The target here is a putative copper chaperone, CopZ, from the bacterium Gemella, and the sequence may be just one domain of it. Proteins of this family carry copper using a pair of cysteines, here Cys11 and Cys14.

Target: MKRFKIGGMGCTHCVRIIEETVSALDNVKSASVDFENKVLTVEYVEGEKVDEIIKAVEEIGYELTEI

The site has two parts. One is the cysteine loop with the helix that follows it: Gly8, Gly10, Cys11, Thr12, His13, Cys14, Arg16, Ile17, Glu20, Thr21 and Ala24. The other is the end of a later helix and the loop after it: Lys55, Ala56, Glu59, Ile60, Gly61 and Tyr62. So it mixes small and greasy patches with a few charges, Arg16 and Lys55 positive, Glu20 and Glu59 negative.

The binder is an antibody Fv. Prefixes H: and L: mark its heavy and light chains; residues without a prefix are the target's. Numbering simply runs along each chain.

Starting design: VH: QVQLQESGPGLVKPSETLSLTCTVSGGSIKYVVLLWGWIRQPPGKGLEWIGSIDYKGDTLYNPSLKSRVTISVDTSKNQFSLKMNSMTAADTAVYYCARMLGLDFPDGSGYYFVVIPYWGQGTLVTVSS VL: QSALTQPPSVSGAPGQRVAISCTGSSANIGDENDVHWYQQLPRTAPKLLIYGDGSRQSGVPDRFSGSQSGTSASLVITGLQPEDEADYFCQSFDTSLGALVFGTGTKVTVL

Nothing was measured in a lab: the structures are computed, and each effect was called from a structure prediction model's own score for the interface.

The first variant was H:Phe113Trp/L:Ser55Ala. H:Phe113, in CDR-H3, packed against His13. L:Ser55, in CDR-L2, packed on Gly10 and hydrogen-bonded to the backbone of Gly10 and Cys11. The pair came out ahead in the prediction, so both swaps were carried forward. H:Trp113 still packed on His13, but also reached Ile17 and hydrogen-bonded to His13; L:Ala55 kept only its packing on Gly10. The larger aromatic ring, with a polar group Phe lacks, probably helped, though the two swaps weren't separated.

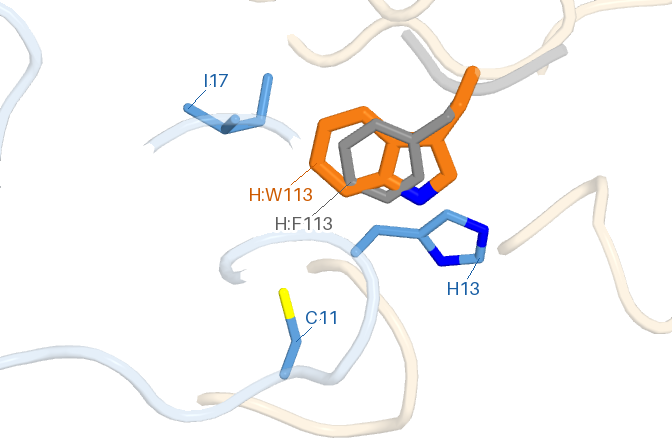
Close-up of H:Phe113Trp with target residues Cys11, His13 and Ile17; the old side chain is gray, the new one orange and the target's residues blue. In every panel, a dashed line is a polar contact in that particular model; the text counts only contacts that most of the models share.

Next came H:Val32Tyr/H:Leu101Val/L:Asp53Ile. H:Val32, in CDR-H1, packed on Ala24; H:Leu101, in CDR-H3, made only glancing contact with Ile17, Ile60 and Tyr62; L:Asp53, in CDR-L2, packed on Cys11 and hydrogen-bonded to Thr12. This variant fell far behind the best design so far, which stayed unchanged. H:Tyr32 shifted to Glu20, H:Val101 packed on Ile17, and L:Ile53 held nothing steadily. H:Tyr31 also lost its hydrogen bond to Glu59. One likely factor is that Ile cannot replace Asp's polar contact with Thr12.

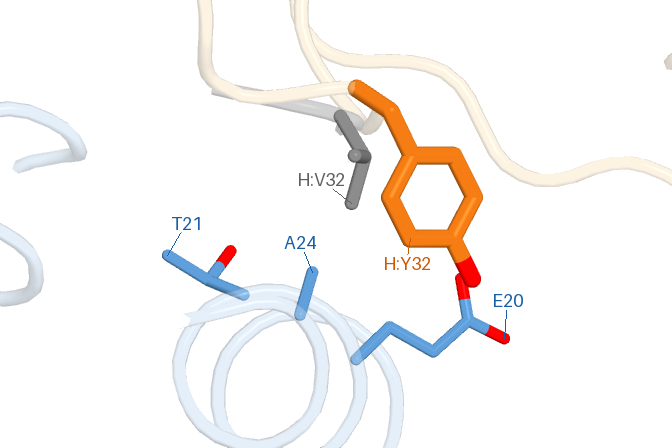
Close-up of H:Val32Tyr with target residues Glu20, Thr21 and Ala24.

H:Gly27Glu/H:Tyr31Phe changed two CDR-H1 positions. H:Gly27 merely brushed Glu59, while H:Tyr31 packed on Ala56, Glu59 and Ile60 and hydrogen-bonded to Glu59. The variant came out behind and was dropped. H:Phe31 kept its packing on Ala56 and Glu59 but lost Ile60 and the hydrogen bond, and H:Glu27 put a second negative charge near Glu59. H:Leu101 gained packing on Ile17 and Ile60, which evidently didn't compensate. Repulsion between the acids and the missing hydroxyl are both plausible causes.

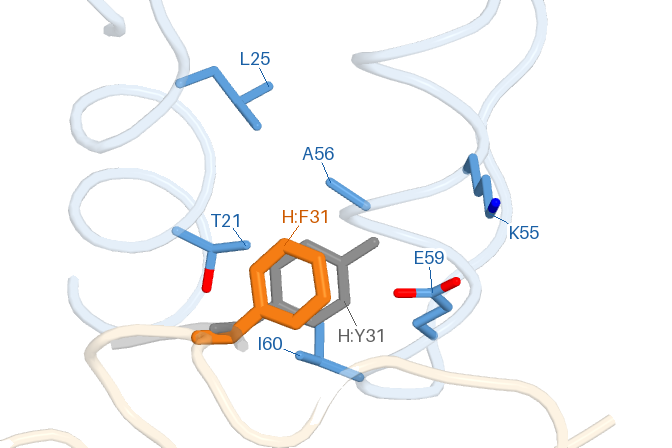
Close-up of H:Tyr31Phe with target residues Thr21, Leu25, Lys55, Ala56, Glu59 and Ile60.

L:Glu32Tyr/L:Gly52Trp moved to the light chain. L:Glu32, in CDR-L1, hydrogen-bonded to His13 and formed a salt bridge with Arg16; L:Gly52, in CDR-L2, only grazed Cys11. In the prediction this one also trailed the best design so far, which was kept. L:Trp52 gained packing on Cys11, His13 and Ile17, but L:Tyr32 had no steady contact and H:Leu103 let go of His13. Losing the negative charge opposite Arg16 probably cost more than the new ring returned.

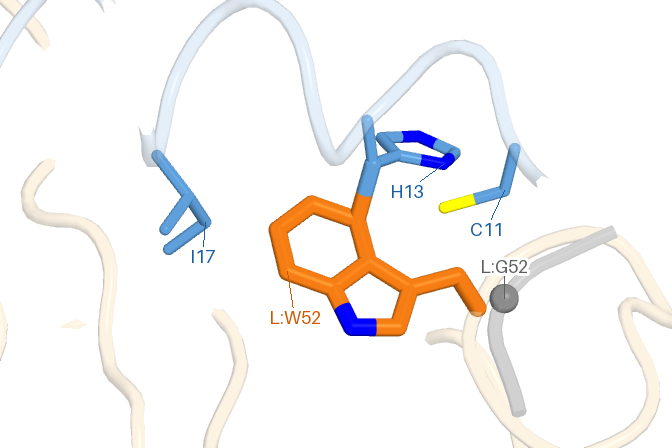
Close-up of L:Gly52Trp with target residues Cys11, His13 and Ile17.

The variant after that was H:Tyr31His/H:Arg99Glu/H:Leu101Val. H:Tyr31 had the contacts described above, H:Arg99 in CDR-H3 hydrogen-bonded to the backbone of Glu59, and H:Leu101 made its light contacts with Ile17, Ile60 and Tyr62. It landed far behind, and none of it was retained. The model could not settle on a placement for this binder, so there are no new contacts to trust. Putting a negative H:Glu99 where Arg had sat beside Glu59 may well have contributed.

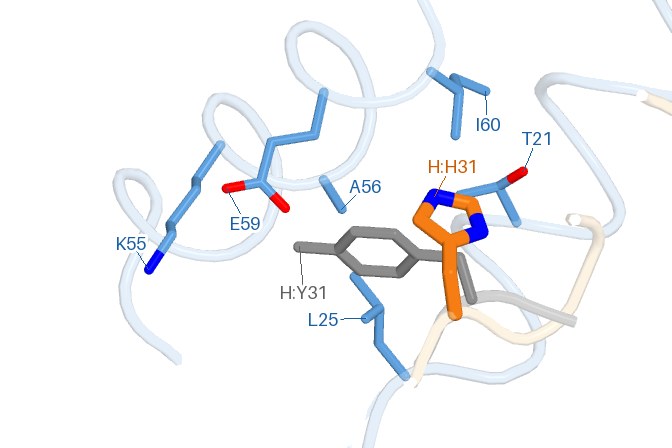
Close-up of H:Tyr31His, the variant laid onto the earlier design's pose, with target residues Thr21, Leu25, Lys55, Ala56, Glu59 and Ile60.

H:Val33Pro/L:Gly98Arg paired CDR-H1 with CDR-L3. H:Val33 packed on Ile17 and Ile60; L:Gly98 had no steady contact. The prediction placed the variant behind, leaving the best design so far as it was. H:Pro33 packed on Ile17 and Thr21 instead, and both it and H:Tyr31 gave up Ile60. L:Arg98 still touched nothing steadily. The lost greasy contact with Ile60 is the likeliest explanation the contacts offer.

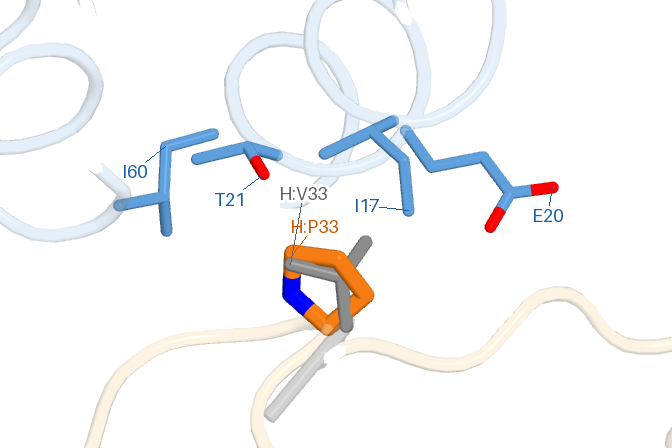
Close-up of H:Val33Pro with target residues Ile17, Glu20, Thr21 and Ile60.

In H:Gly102Leu/L:Asp53Gln, H:Gly102 of CDR-H3 had only a slight contact with Ile17, and L:Asp53 again supplied packing on Cys11 and a hydrogen bond to Thr12. This combination ranked behind too, and neither swap was adopted. H:Leu102 made no more of Ile17 than Gly had, and L:Gln53 lost its hold on the target. H:Leu101 gained Ile17 and L:Tyr51 gained Cys14. Gln is polar but longer and uncharged, which perhaps made it a poor stand-in for Asp.

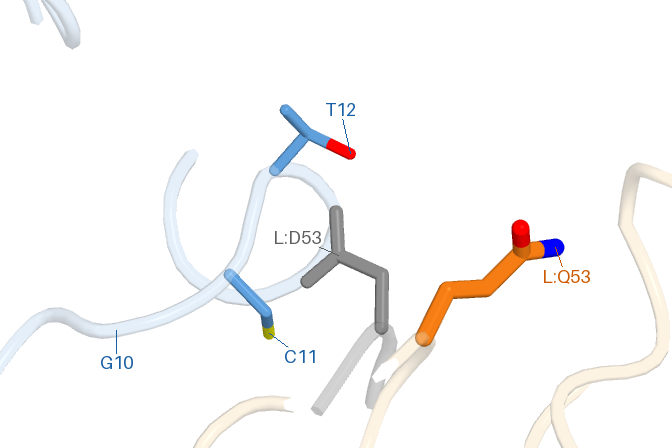
Close-up of L:Asp53Gln with target residues Gly10, Cys11 and Thr12.

H:Leu101Tyr/H:Tyr112Trp altered two CDR-H3 residues. H:Leu101 had its faint contacts with Ile17, Ile60 and Tyr62, while H:Tyr112 packed on His13 and hydrogen-bonded to Arg16. The variant finished behind, so the best design so far stood. H:Tyr101 actually looked productive, packing on Ile17 and Ile60 and hydrogen-bonding to the backbone of Ile60. H:Trp112 kept His13 but not the bond to Arg16, and that lost polar contact is a reasonable suspect.

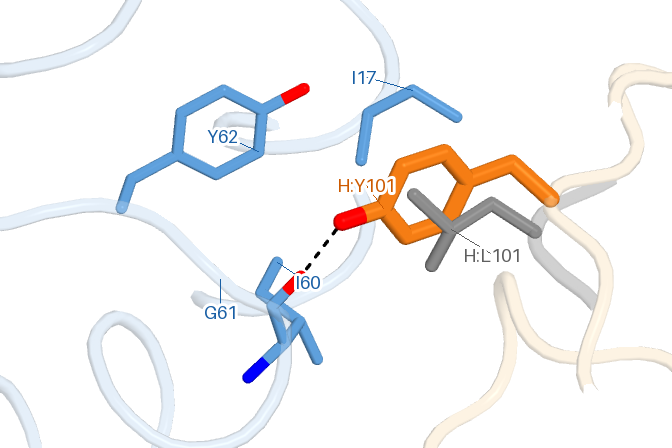
Close-up of H:Leu101Tyr with target residues Ile17, Ile60, Gly61 and Tyr62.

With L:Asp34Val/L:Gly52Asn, the old L:Asp34 in CDR-L1 hydrogen-bonded to His13 and L:Gly52 lightly touched Cys11. Again the prediction put the variant behind, and it was set aside. L:Asn52 packed on Cys11 and His13 and hydrogen-bonded to His13, but L:Val34 could only pack there. H:Trp113 lost its hydrogen bond to His13, and L:Asp53 its packing on Cys11. Replacing a polar partner of His13 with a greasy one probably hurt.

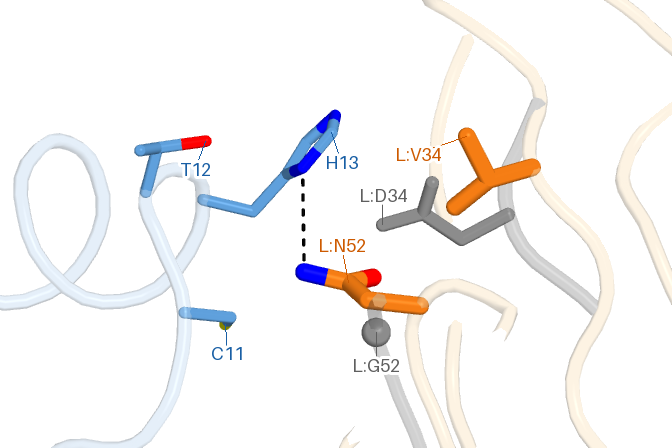
Close-up of L:Gly52Asn and L:Asp34Val with target residues Cys11, Thr12 and His13.

H:Leu103Thr/L:Glu32His followed. H:Leu103, in CDR-H3, packed on His13, Arg16 and Ile17; L:Glu32 contributed its hydrogen bond to His13 and salt bridge to Arg16. The result was behind the best design so far, with no change carried over. H:Thr103 held only His13, and L:His32 barely met it. Thr is smaller and less greasy than Leu, and His lacks Glu's negative charge, so either swap could have weakened the predicted interface.

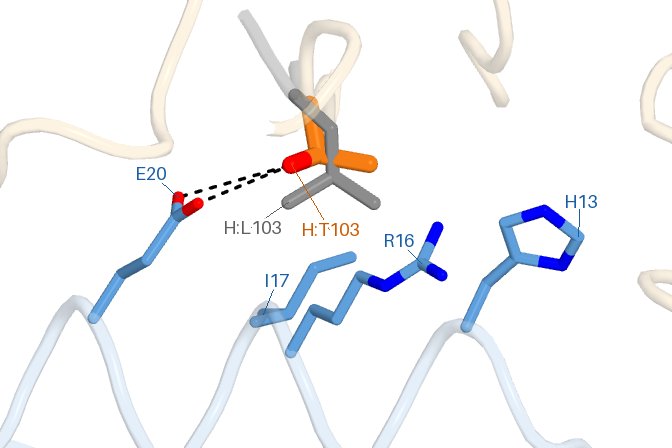
Close-up of H:Leu103Thr with target residues His13, Arg16, Ile17 and Glu20.

L:Tyr51Ala/L:Gly52Val came next. L:Tyr51, a framework residue, packed on Cys11, with L:Gly52 just touching the same cysteine. The variant dropped far behind and was rejected. No reliable placement emerged from the model, so the new contacts are unknown. Cutting a large aromatic side chain down to Ala plausibly removed a needed surface, though L:Val52 may share the blame.

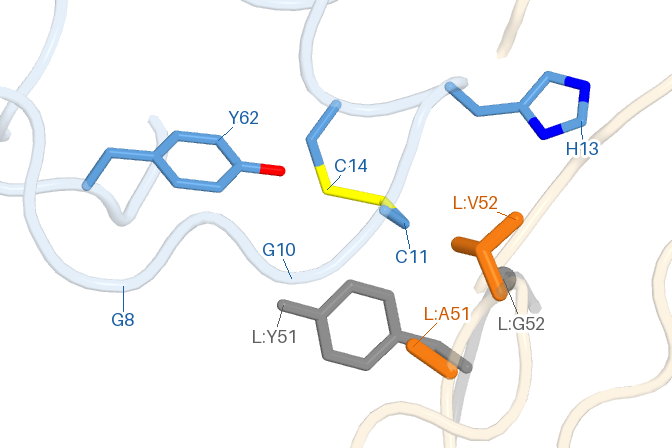
Close-up of L:Tyr51Ala and L:Gly52Val with target residues Gly8, Gly10, Cys11, His13, Cys14 and Tyr62.

H:Arg99Phe/H:Leu103Thr/H:Tyr112Phe hit three CDR-H3 positions: H:Arg99 with its bond to the backbone of Glu59, H:Leu103 with its packing on His13, Arg16 and Ile17, and H:Tyr112 with its packing on His13 and bond to Arg16. Together they came out behind, and the earlier residues stayed. H:Phe99 packed on Ile60, H:Thr103 had only marginal contacts, and H:Phe112 kept His13 alone. H:Trp113 and L:Asp34 also lost their hydrogen bonds to His13. The common thread is probably lost polar groups plus a smaller residue at 103.

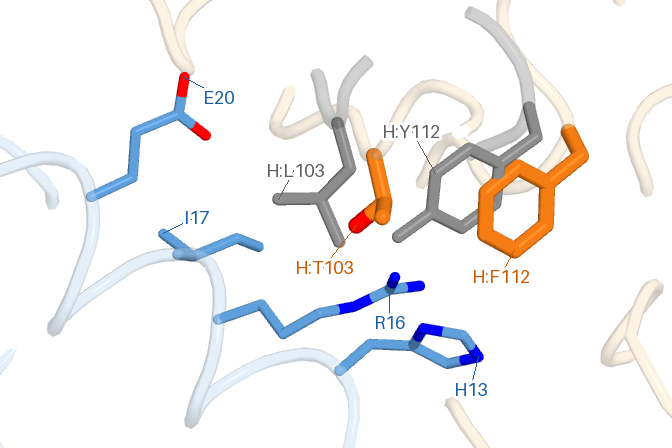
Close-up of H:Leu103Thr and H:Tyr112Phe with target residues His13, Arg16, Ile17 and Glu20.

H:Val33Pro returned in H:Val33Pro/H:Trp113Tyr. H:Val33 packed on Ile17 and Ile60; H:Trp113 packed on His13 and Ile17 and hydrogen-bonded to His13. This pairing was far behind in the prediction, and the best design so far was untouched. H:Pro33 packed only on Thr21, and H:Tyr113 only on His13. L:Glu32 and L:Asp53 also lost hydrogen bonds, to His13 and Thr12. Tyr's smaller ring may explain the loss of Ile17 at 113.

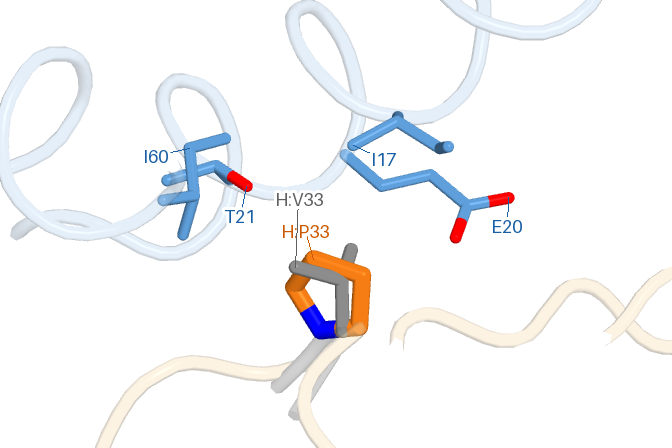
Close-up of H:Val33Pro with target residues Ile17, Glu20, Thr21 and Ile60.

H:Phe105Asp/H:Pro117Gln affected two CDR-H3 residues that had no steady contact with the target. This variant came out ahead, and both swaps joined the best design so far. H:Gln117 now hydrogen-bonded to the backbone of Ile60, H:Asp105 still touched nothing steadily, and H:Leu101 firmed up against Ile17. The new polar side chain at 117 is the more visible reason, but H:Asp105 can't be ruled out.

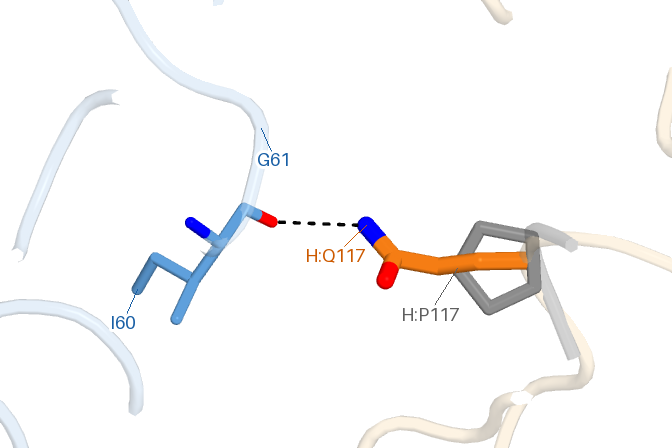
Close-up of H:Pro117Gln with target residues Ile60 and Gly61.

H:Tyr31Gly/H:Tyr112Leu/H:Trp113Phe was built on that updated design. H:Tyr31 packed on Ala56, Glu59 and Ile60 and bonded to Glu59; H:Tyr112 hydrogen-bonded to Arg16; H:Trp113 packed on Cys11, His13 and Ile17 and bonded to His13. The variant ended up behind, so all three original residues remained. H:Gly31 had no steady contact and H:Leu112 very little. H:Phe113 kept the packing but not the hydrogen bond, and L:Glu32 lost its links to His13 and Arg16. Removing three polar side chains at once likely explains much of this.

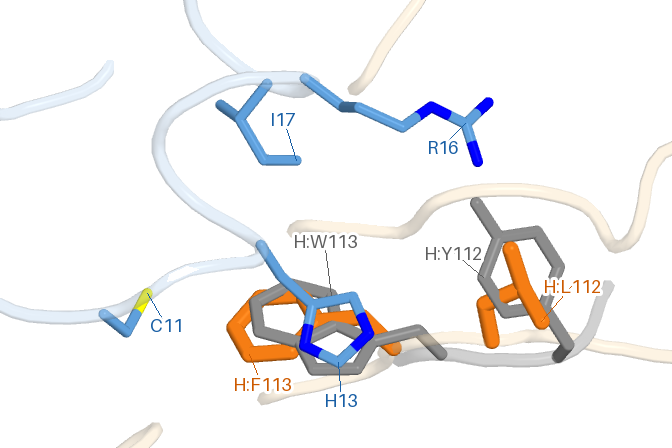
Close-up of H:Trp113Phe and H:Tyr112Leu with target residues Cys11, His13, Arg16 and Ile17.

H:Leu101Tyr/H:Asp104Arg/L:Asp34Asn revisited 101 in a new setting. H:Leu101 packed on Ile17, H:Asp104 in CDR-H3 had no steady contact, and L:Asp34 hydrogen-bonded to His13. The trio came out ahead and was carried forward whole. H:Tyr101 packed on Ile17, Ile60 and Tyr62 and hydrogen-bonded to the backbone of Ile60. H:Arg104 bonded to Arg16 through its own backbone, and L:Asn34 kept the bond to His13. The salt bridge from L:Glu32 to Arg16 disappeared. The larger, partly polar Tyr is a likely contributor, but the swaps weren't tested apart.

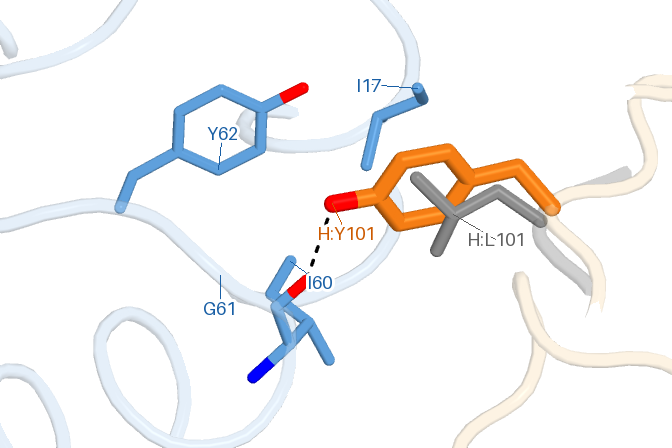
Close-up of H:Leu101Tyr with target residues Ile17, Ile60, Gly61 and Tyr62.

H:Trp113Thr/L:Asp31Tyr/L:Gly54Phe then altered H:Trp113, with its packing on Cys11, His13 and Ile17 and bond to His13, plus L:Asp31 (CDR-L1) and L:Gly54 (CDR-L2), which just skimmed His13 and Gly10. The prediction put it far behind, and the best design so far survived intact. H:Thr113 hardly contacted His13, and neither new light-chain ring found a steady contact. H:Tyr101 swung its contacts to His13 and lost Ile60. Losing the broad Trp surface is the clearest likely cause.

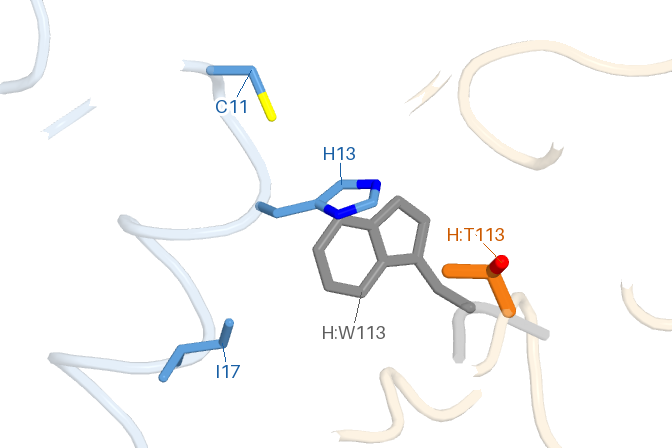
Close-up of H:Trp113Thr with target residues Cys11, His13 and Ile17.

That leaves the design from H:Leu101Tyr/H:Asp104Arg/L:Asp34Asn as the overall best, predicted to be far better than the start. It also carries H:Phe113Trp, L:Ser55Ala, H:Phe105Asp and H:Pro117Gln.

Final design: VH: QVQLQESGPGLVKPSETLSLTCTVSGGSIKYVVLLWGWIRQPPGKGLEWIGSIDYKGDTLYNPSLKSRVTISVDTSKNQFSLKMNSMTAADTAVYYCARMYGLRDPDGSGYYWVVIQYWGQGTLVTVSS VL: QSALTQPPSVSGAPGQRVAISCTGSSANIGDENNVHWYQQLPRTAPKLLIYGDGARQSGVPDRFSGSQSGTSASLVITGLQPEDEADYFCQSFDTSLGALVFGTGTKVTVL

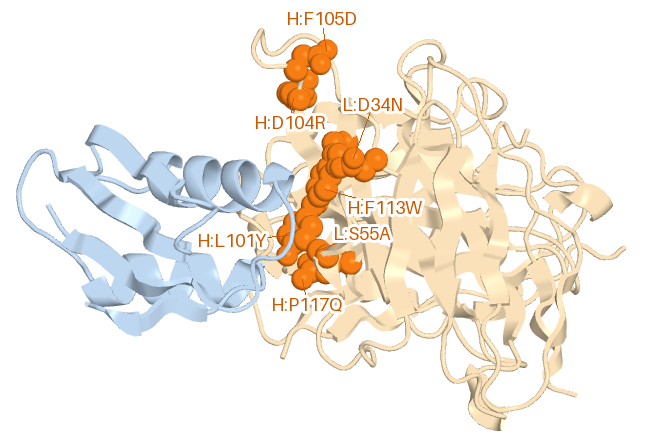
The whole final complex, with the target pale blue, the binder pale orange and the side chains that differ from the start as orange spheres.

So what does this target want from a binder? The predictions favor a broad aromatic with a polar group at H:113, over Cys11, His13 and Ile17: Trp was in the winning combination, while Tyr, Phe and Thr all appeared in losing ones. Around His13 and Arg16, they favor keeping H:Tyr112, a greasy H:Leu103, an acidic L:Glu32, and a polar Asp or Asn at L:34.

At the later helix, H:Tyr31 combines packing with a bond to Glu59, H:Val33 covers Ile17 and Ile60, and H:Arg99 and H:Gln117 reach backbone there. H:Tyr101 seems to suit Ile17, Ile60 and Tyr62, but it lost alongside H:Tyr112Trp and won in other company, so context matters. Near the cysteine loop, L:Tyr51 and L:Asp53 look worth keeping.

Avoid adding acids near Glu59, trimming the large side chains, or trading polar partners of His13 and Arg16 for purely greasy ones. Extra bulk at L:52 made contacts in two variants without a winning result. Nearly all of these swaps were tested in combination, so treat each position's lesson as a lead, not a proof.